# Designing a minibinder for mitochondrial ribosomal protein S6-2

The surface this binder covers is made mostly of beta strands, with a loop on one side and a helix on the other. Aromatic and aliphatic side chains lie across it, mixed with charged and polar ones. It belongs to mitochondrial ribosomal protein S6-2 from Plasmodiidae.

Target sequence: MVLYESYIALNKHIKKDDVKNLMKNFHFIVNKYNGNIININDLGTFHFGRFYCITFYSNSKSIKDLNEFFHSNTFILRFLNVKMKYRSNFLVAPFSYINE

The binder has 66 residues, folded into three helices and a short strand.

Starting sequence: SMPEKRAQLFLYYAVSGRRPHPDPRVNAILAELDRDPKAGGPTISRERFEELAERLSAVLAELAAQ

Co-folded model of the target and the binder:
């Protein structure tokens, strides 16, 4: 699992229900690959767009599905995925002793 | 602050999809975010994204001083 940030710009006239559906679809895609959303940050409205930064744990399969979702969605004007600091491939059990 | 610089970079990137910035240094920075120009932006590492955010902030500061 890797930490990601997705930055998205939405049409500023997007309906409240469409934002809710977008976030539901985002949750579905991330959860499909055993990830989860950590934070949804509303960056505000600037000029033509309403901006969000969504922080989540997932893998590259969810990123592929997210990109397909973003490209197919007409109220998503632009997006960018940022791969965050990667934890070791050993997410150790509750009692971690990797560096004894 | 770096969170503000990251948001600023994405804002300029999103605006550039509608029309280019008049300064070529800004456009060069934003072009590095596009690995596939038709895809609207690939996955980028946090380290590179923050590096570009710092570079954009510096260019904008220079432009504001003119």
């Amino acid at each position: 699992m890797v930490l990601y940030e997705s930055y998205i710009a939405l049409n500023k006239h997007i309906k409240k229900d469409d934002v809710k559906n977008l976030m539901k679809n985002f949750h579905f895609i991330v959860n499909k690959y055993n990830g989860n959303i950590i934070n949804i940050n509303d960056l505000g409205t600037f000029h033509f767009g309403r901006f969000y930064c969504i922080t989540f744990y997932s893998n590259s399969k969810s990123i592929k599905d997210l990109n397909e979702f973003f490209h197919s969605n007409t109220f998503i004007l632009r997006f960018l995925n940022v791969k965050m600091k990667y934890r070791s491939n050993f997410l150790v059990a509750p009692f971690s002793y990797i560096n004894e | 602050s770096m969170p503000e610089k990251r948001a600023q970079l994405f804002l300029y990137y999103a605006v550039s999809g509608r029309r280019p910035h008049p300064d070529p240094r800004v456009n060069a920075i934003l072009a590095e975010l596009d690995r596939d120009p038709k895809a609207g932006g690939p996955t980028i590492s946090r380290e590179r994204f923050e590096e570009l955010a710092e570079r954009l902030s510096a260019v904008l500061a220079e432009l504001a001083a003119q």

Every structure and outcome here is a computed prediction, with nothing measured in the lab. Each step makes substitutions in the baseline, the best design so far, and is compared with it.

## Step 1: R18E and G41Y

Problem: What happens when R18E reverses a charge in helix 1 and G41Y puts a ring in a loop?

Solution: The pair ranks lower, so the starting design stays. E18 rests against target F48 as arginine does, while position 41 trades a glancing contact with target F79 for one with N67. Binder A14 gains packing on target R78, but binder S16 loses its hydrogen bond there. Neither substitution can be blamed alone.

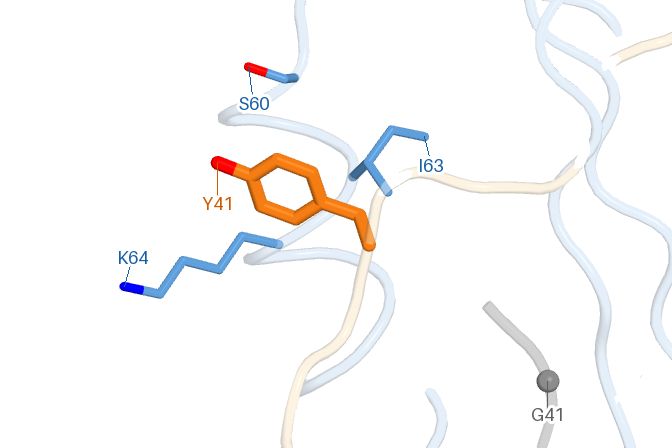
G41Y near target S60, I63 and K64 (blue), with the old binder laid onto the new pose, the old residue gray and the new orange. Here and below, any dashes link polar atoms that lie close in one sampled model; the text goes by what most predictions agree on, which may be fewer bonds.

## Step 2: Y13W

Problem: How does a larger aromatic residue fare in helix 1?

Solution: Y13W ranks higher and enters the baseline. Like tyrosine, tryptophan packs against target R78 and hydrogen-bonds to it through the backbone. Binder R6 gains a salt bridge with target E5, and binder A7 and Y12 now meet target L43 and F46, respectively. The helix may be settling more snugly, outweighing lost contacts from binder S16 and R46.

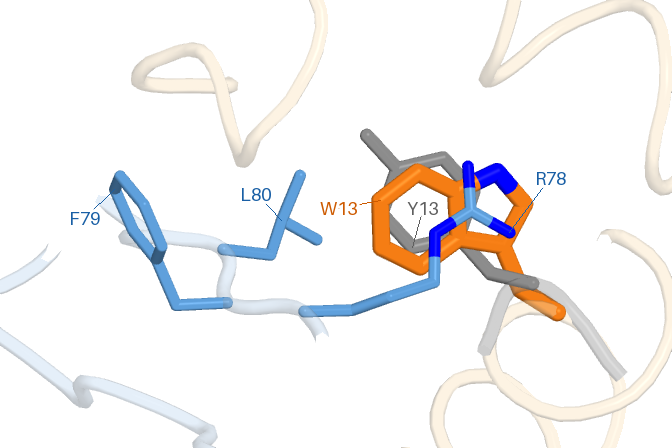
Y13W beside target R78, F79 and L80.

## Step 3: L11K and P42M

Problem: What comes of lysine in helix 1 together with methionine in the loop before the strand?

Solution: Predicted binding is improved, and both are carried forward. K11 keeps leucine's packing on target F46 and F51 and also reaches L43, hydrogen-bonding to its backbone. Position 42 shifts from target L80 to F79 and adds a backbone hydrogen bond to N81, plausibly because methionine has the amide hydrogen that proline lacks. Either substitution could be responsible for the gain.

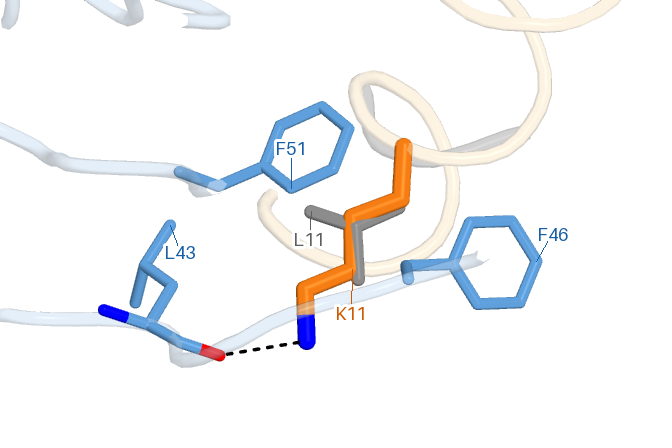
L11K with target L43, F46 and F51.

## Step 4: R46Q

Problem: Does the charge at this helix 3 position matter?

Solution: R46Q ranks about the same, so arginine stays. Glutamine preserves the backbone pairing with target K83 and the packing on M84, neither of which requires a charge. Its extra hydrogen bond to the target K85 backbone brings no evident benefit.

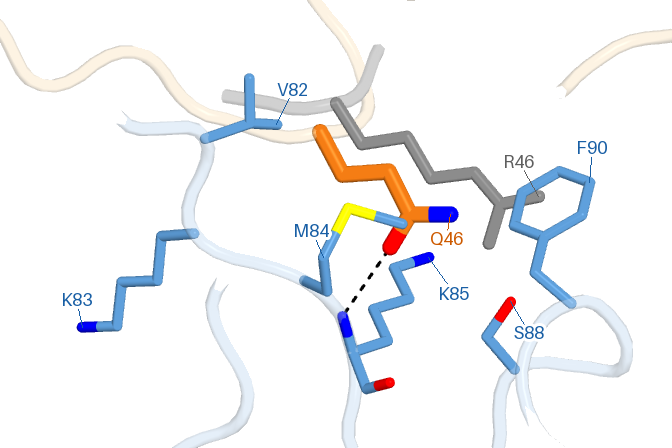
R46Q near target V82, K83, M84 and K85.

## Step 5: R6K

Problem: Can lysine stand in for arginine in helix 1?

Solution: Predicted binding is unchanged, as is the baseline. R6K keeps the salt bridge with target E5 but gives up the hydrogen bond to Y7, suggesting that this bond is dispensable.

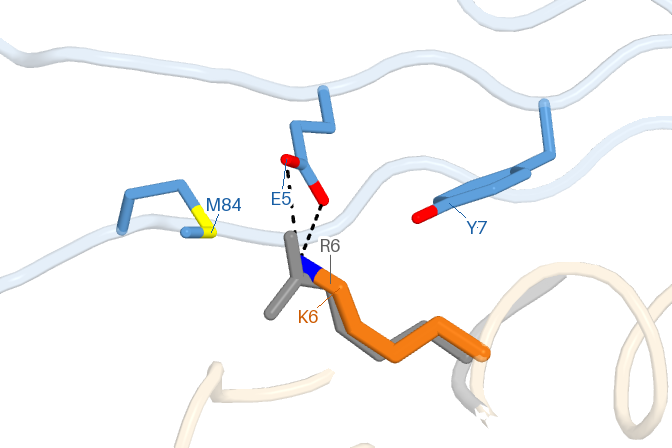
R6K with target E5, Y7 and M84.

## Step 6: R19T

Problem: What does a shorter side chain do in the loop after helix 1?

Solution: R19T ranks level with the baseline and is not kept. Arginine hydrogen-bonds to target H47, whereas threonine makes no lasting contact. An exposed bond competes with water, which may explain its low value.

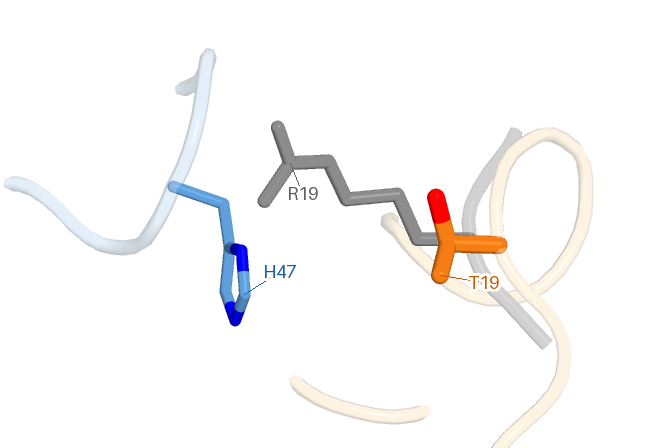
R19T beside target H47.

## Step 7: T43H

Problem: How does histidine fare in the binder's strand?

Solution: The calculation has no clear preference, and threonine remains. Histidine extends the packing from target N81 to K83 as well. That gain may be offset next door, where binder M42 loses target F79 and one backbone bond to N81, and binder G41 loses its bond to target N67.

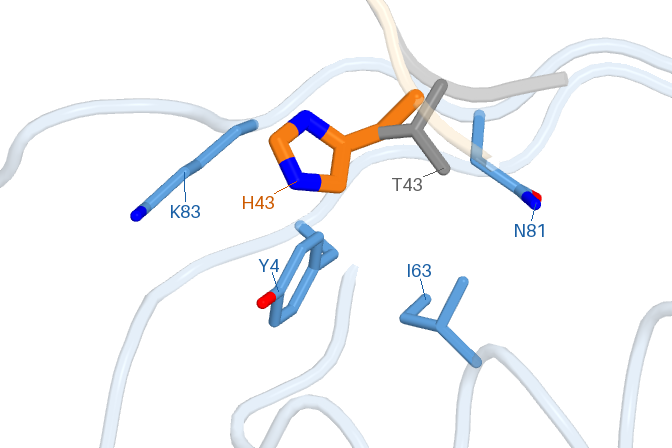
T43H among target Y4, I63, N81 and K83.

## Step 8: L33F and M42V

Problem: What follows from an aromatic residue in helix 2 and a branched one in the loop?

Solution: The pair is disfavored by the calculation and dropped. F33 lies against target L80 as leucine does, but V42 only grazes target N81, losing methionine's hydrogen bonds there and its packing on F79. Binder I44 and R46 also lose their backbone bonds to target K83. Frayed strand pairing is a likely cause, though neither substitution is tested alone.

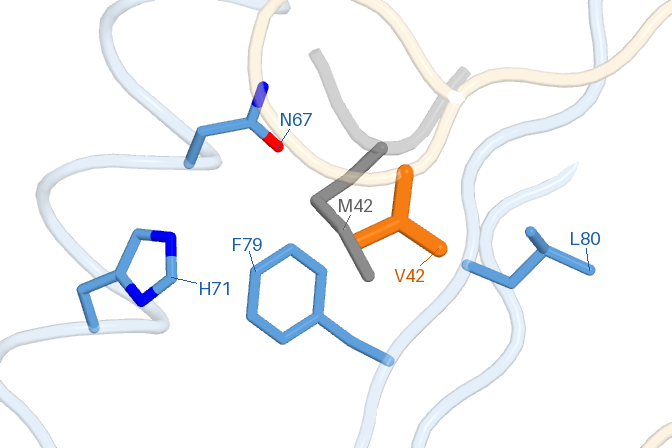
M42V near target N67, H71, F79 and L80.

## Step 9: F10K

Problem: What is the effect of exchanging a ring in helix 1 for lysine?

Solution: F10K ranks far worse, and phenylalanine stays. The ring nestles among target Y7, I8, A9, F51, F79 and L80, while lysine reaches only Y7, with packing and a hydrogen bond. Binder R6 and A7 lose their contacts too. A flexible, charged chain probably cannot fill this hydrophobic patch, and would pay to shed its water there.

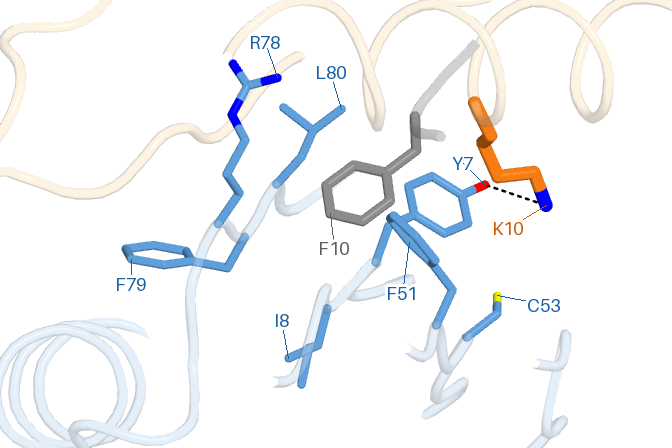
F10K among target Y7, I8, F51, F79 and L80.

## Step 10: E47Y

Problem: What does tyrosine do in place of glutamate in helix 3?

Solution: E47Y leaves the ranking about where it is and is set aside. Glutamate only brushes target K85, and tyrosine finds no stable partner, so little seems to be at stake here.

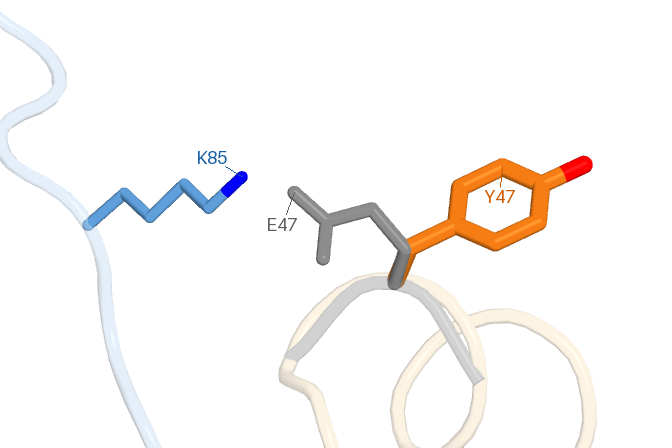
E47Y near target K85.

## Step 11: P37V

Problem: How does replacing proline with valine in helix 2 play out?

Solution: P37V is favored by the calculation and joins the baseline. Both residues touch target L80, but binder W13 now spreads onto target F79 and L80. Valine may let helix 2 adjust and seat the tryptophan more fully. The gain comes even though binder I44 leaves target L80 and binder K38 approaches the like-charged target R78.

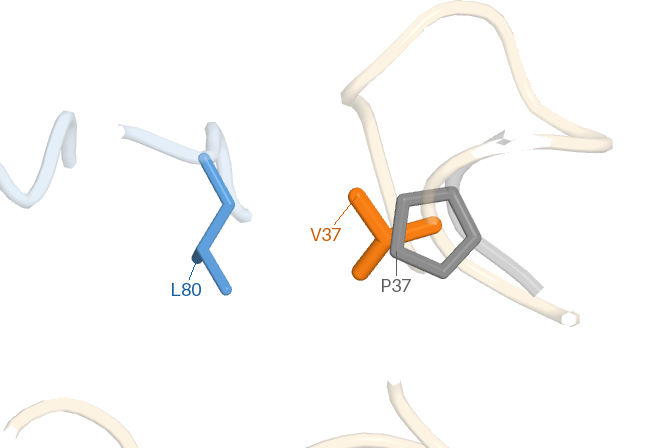
P37V beside target L80.

## Step 12: S45D

Problem: Does a negative charge in the binder's strand make a difference?

Solution: Predicted binding is unchanged by S45D, so serine remains. Both residues merely skim target V82 and K83, and aspartate forms no salt bridge with that lysine.

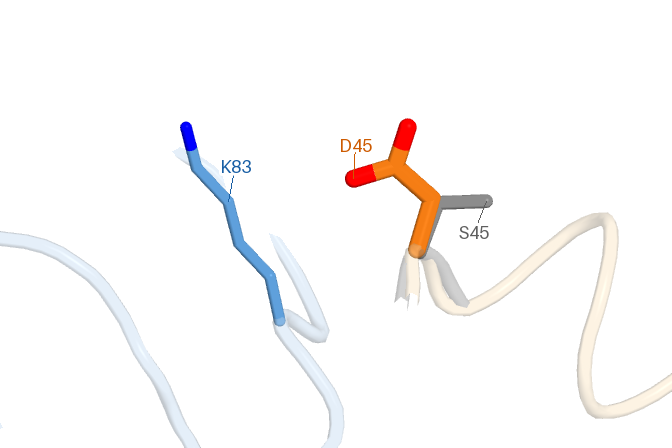
S45D beside target K83.

## Step 13: P3A

Problem: What about alanine for the proline early in helix 1?

Solution: P3A ranks much the same and is not adopted. Neither residue holds a contact with the target, which fits the lack of effect.

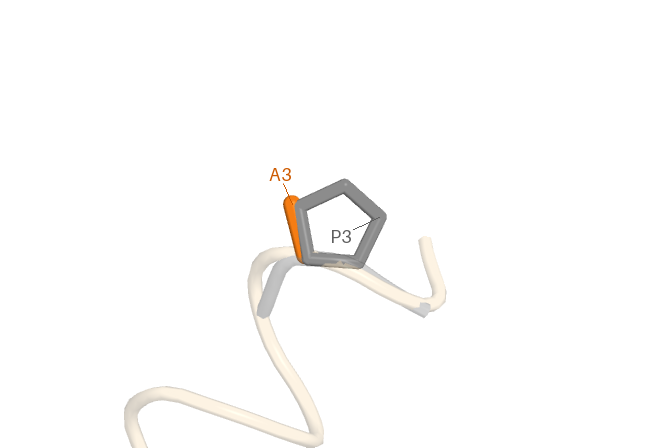
P3A, with no target residue close enough to draw.

## Step 14: L33Y and M42F

Problem: How do aromatic residues in both helix 2 and the loop compare?

Solution: Predicted binding is reduced, and the baseline stands. Y33 still meets target L80, while F42 keeps methionine's contacts and adds target H71. However, binder W13 comes off target F79 and L80, and binder D34 loses its salt bridge with target R78. Both variants with a ring at binder position 33 rank lower, hinting at crowding, but each also alters position 42.

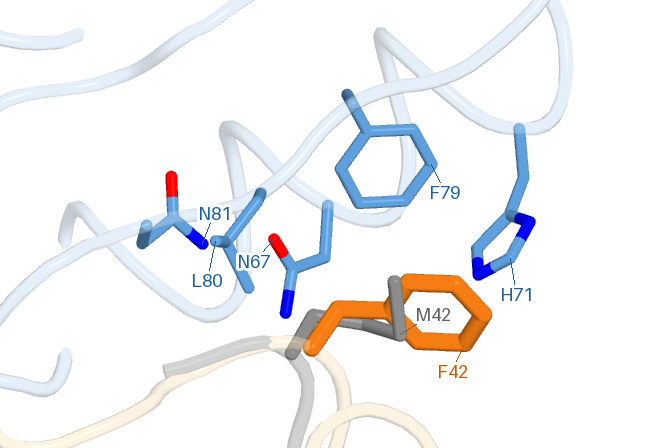
M42F with target N67, H71, F79, L80 and N81.

## Step 15: R19I and I44L

Problem: What happens with isoleucine in the loop after helix 1 and leucine in the strand?

Solution: The pair ranks alongside the baseline and is not retained. I19 swaps the hydrogen bond to target H47 for packing on H47 and F48. L44 loses isoleucine's contact with target V82 but keeps the backbone pairing with N81 and K83, which may matter more.

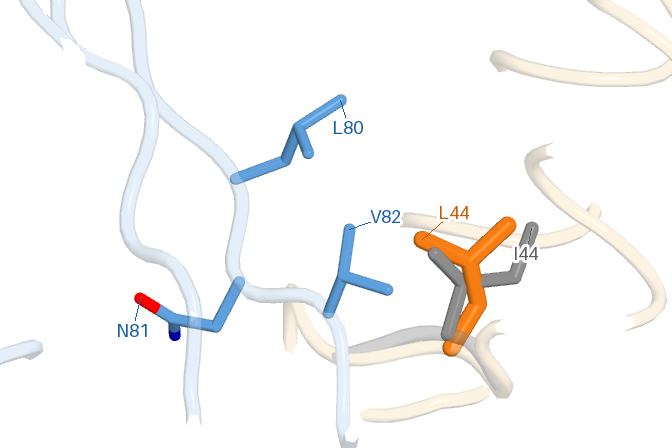
I44L near target L80, N81 and V82.

## Step 16: R6F

Problem: Can an uncharged ring replace this helix 1 arginine?

Solution: R6F is neither favored nor disfavored, so arginine stays. Phenylalanine leans on target Y7, replacing the hydrogen bond there and forfeiting the salt bridge with E5. Binder F49 meanwhile loses target Y7. The polar contacts at position 6 appear replaceable.

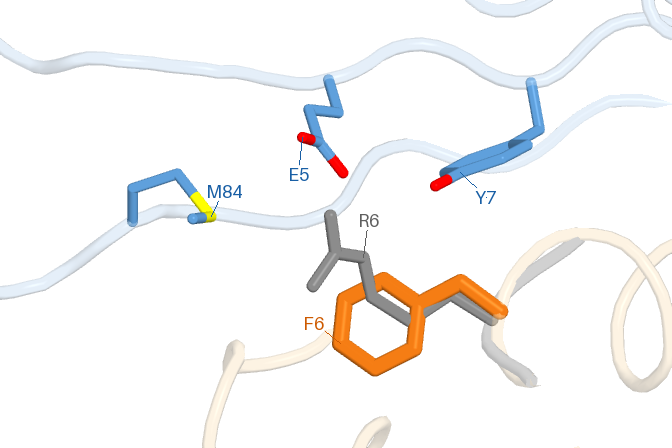
R6F with target E5, Y7 and M84.

## Step 17: K11I

Problem: How does a purely hydrophobic side chain compare with lysine in helix 1?

Solution: K11I ranks about equal, and lysine is retained. Isoleucine covers target F46 and F51 but loses both the packing and the hydrogen bond at L43. Those contacts seem optional, which suggests, without proving it, that P42M drives the gain in step 3.

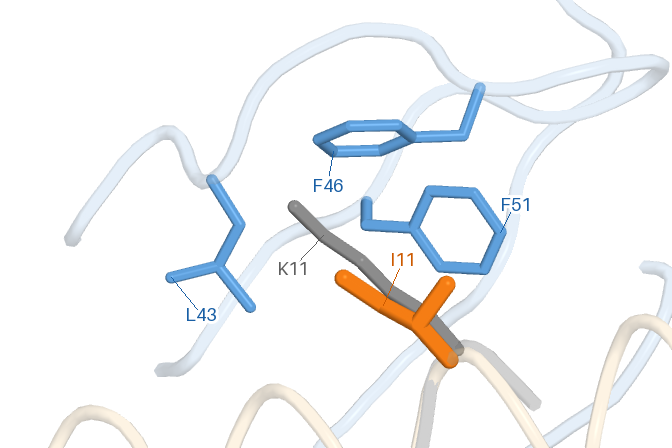
K11I beside target L43, F46 and F51.

## Step 18: K11E and M42R

Problem: What results from reversing a charge in helix 1 and adding one in the loop?

Solution: Predicted binding is about unchanged, and neither is kept. E11 loses target L43 but still lies on F46 and F51. R42 keeps target F79 and one backbone bond to N81, adds packing on N67 and sits near the positive R78. At both positions, the carbon stem of a charged residue may supply enough packing.

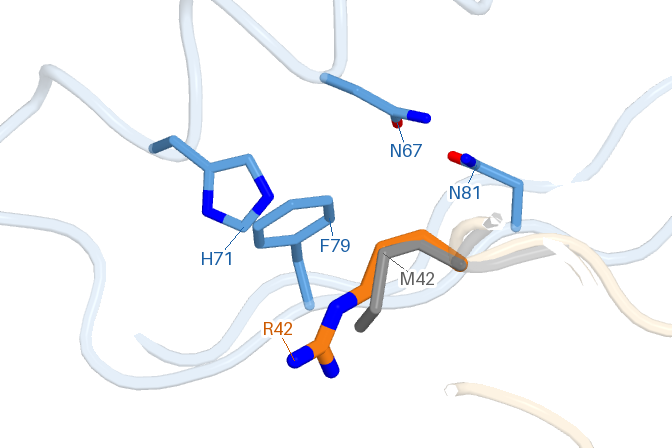
M42R near target N67, H71, F79 and N81.

## The design with L11K, Y13W, P37V and P42M

The best design overall comes from step 11 and ranks far better than the start, with a confidently predicted interface.

Final sequence: SMPEKRAQLFKYWAVSGRRPHPDPRVNAILAELDRDVKAGGMTISRERFEELAERLSAVLAELAAQ

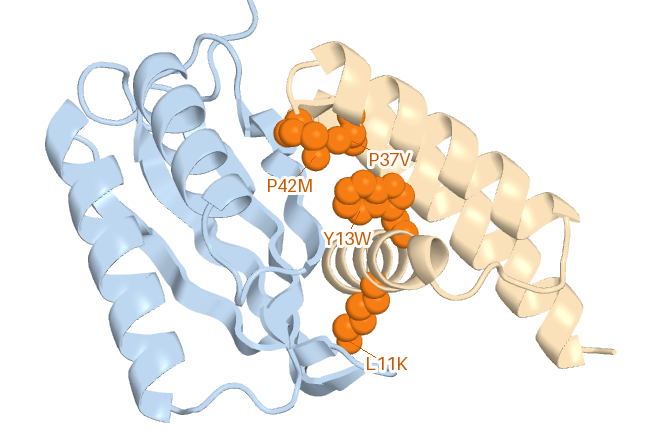
The final complex, with the target pale blue, the binder pale orange and side chains that differ from the start as orange spheres.

## What this target wants from a binder

The predictions favor an aromatic center on binder helix 1: phenylalanine at position 10 in the hydrophobic patch around target Y7, F51 and L80, and tryptophan at 13 over target R78, F79 and L80. Binder position 11 accepts varied chemistry, with every residue tried covering target F46 and F51. In binder helix 2, the favored arrangement has aliphatic L33 and V37 against target L80, and acidic D34 paired with target R78.

They also favor backbone pairing from binder positions 42, 44 and 46 to target N81 and K83, with a long, flexible side chain at 42 reaching target F79. The substitutions tried at binder positions 3, 6, 19 and 43 through 47 make little difference.

Above all, the calculations argue against lysine at binder position 10. Less certainly, since these come as pairs, they disfavor a ring at 33 with valine or phenylalanine at 42, and R18E with G41Y.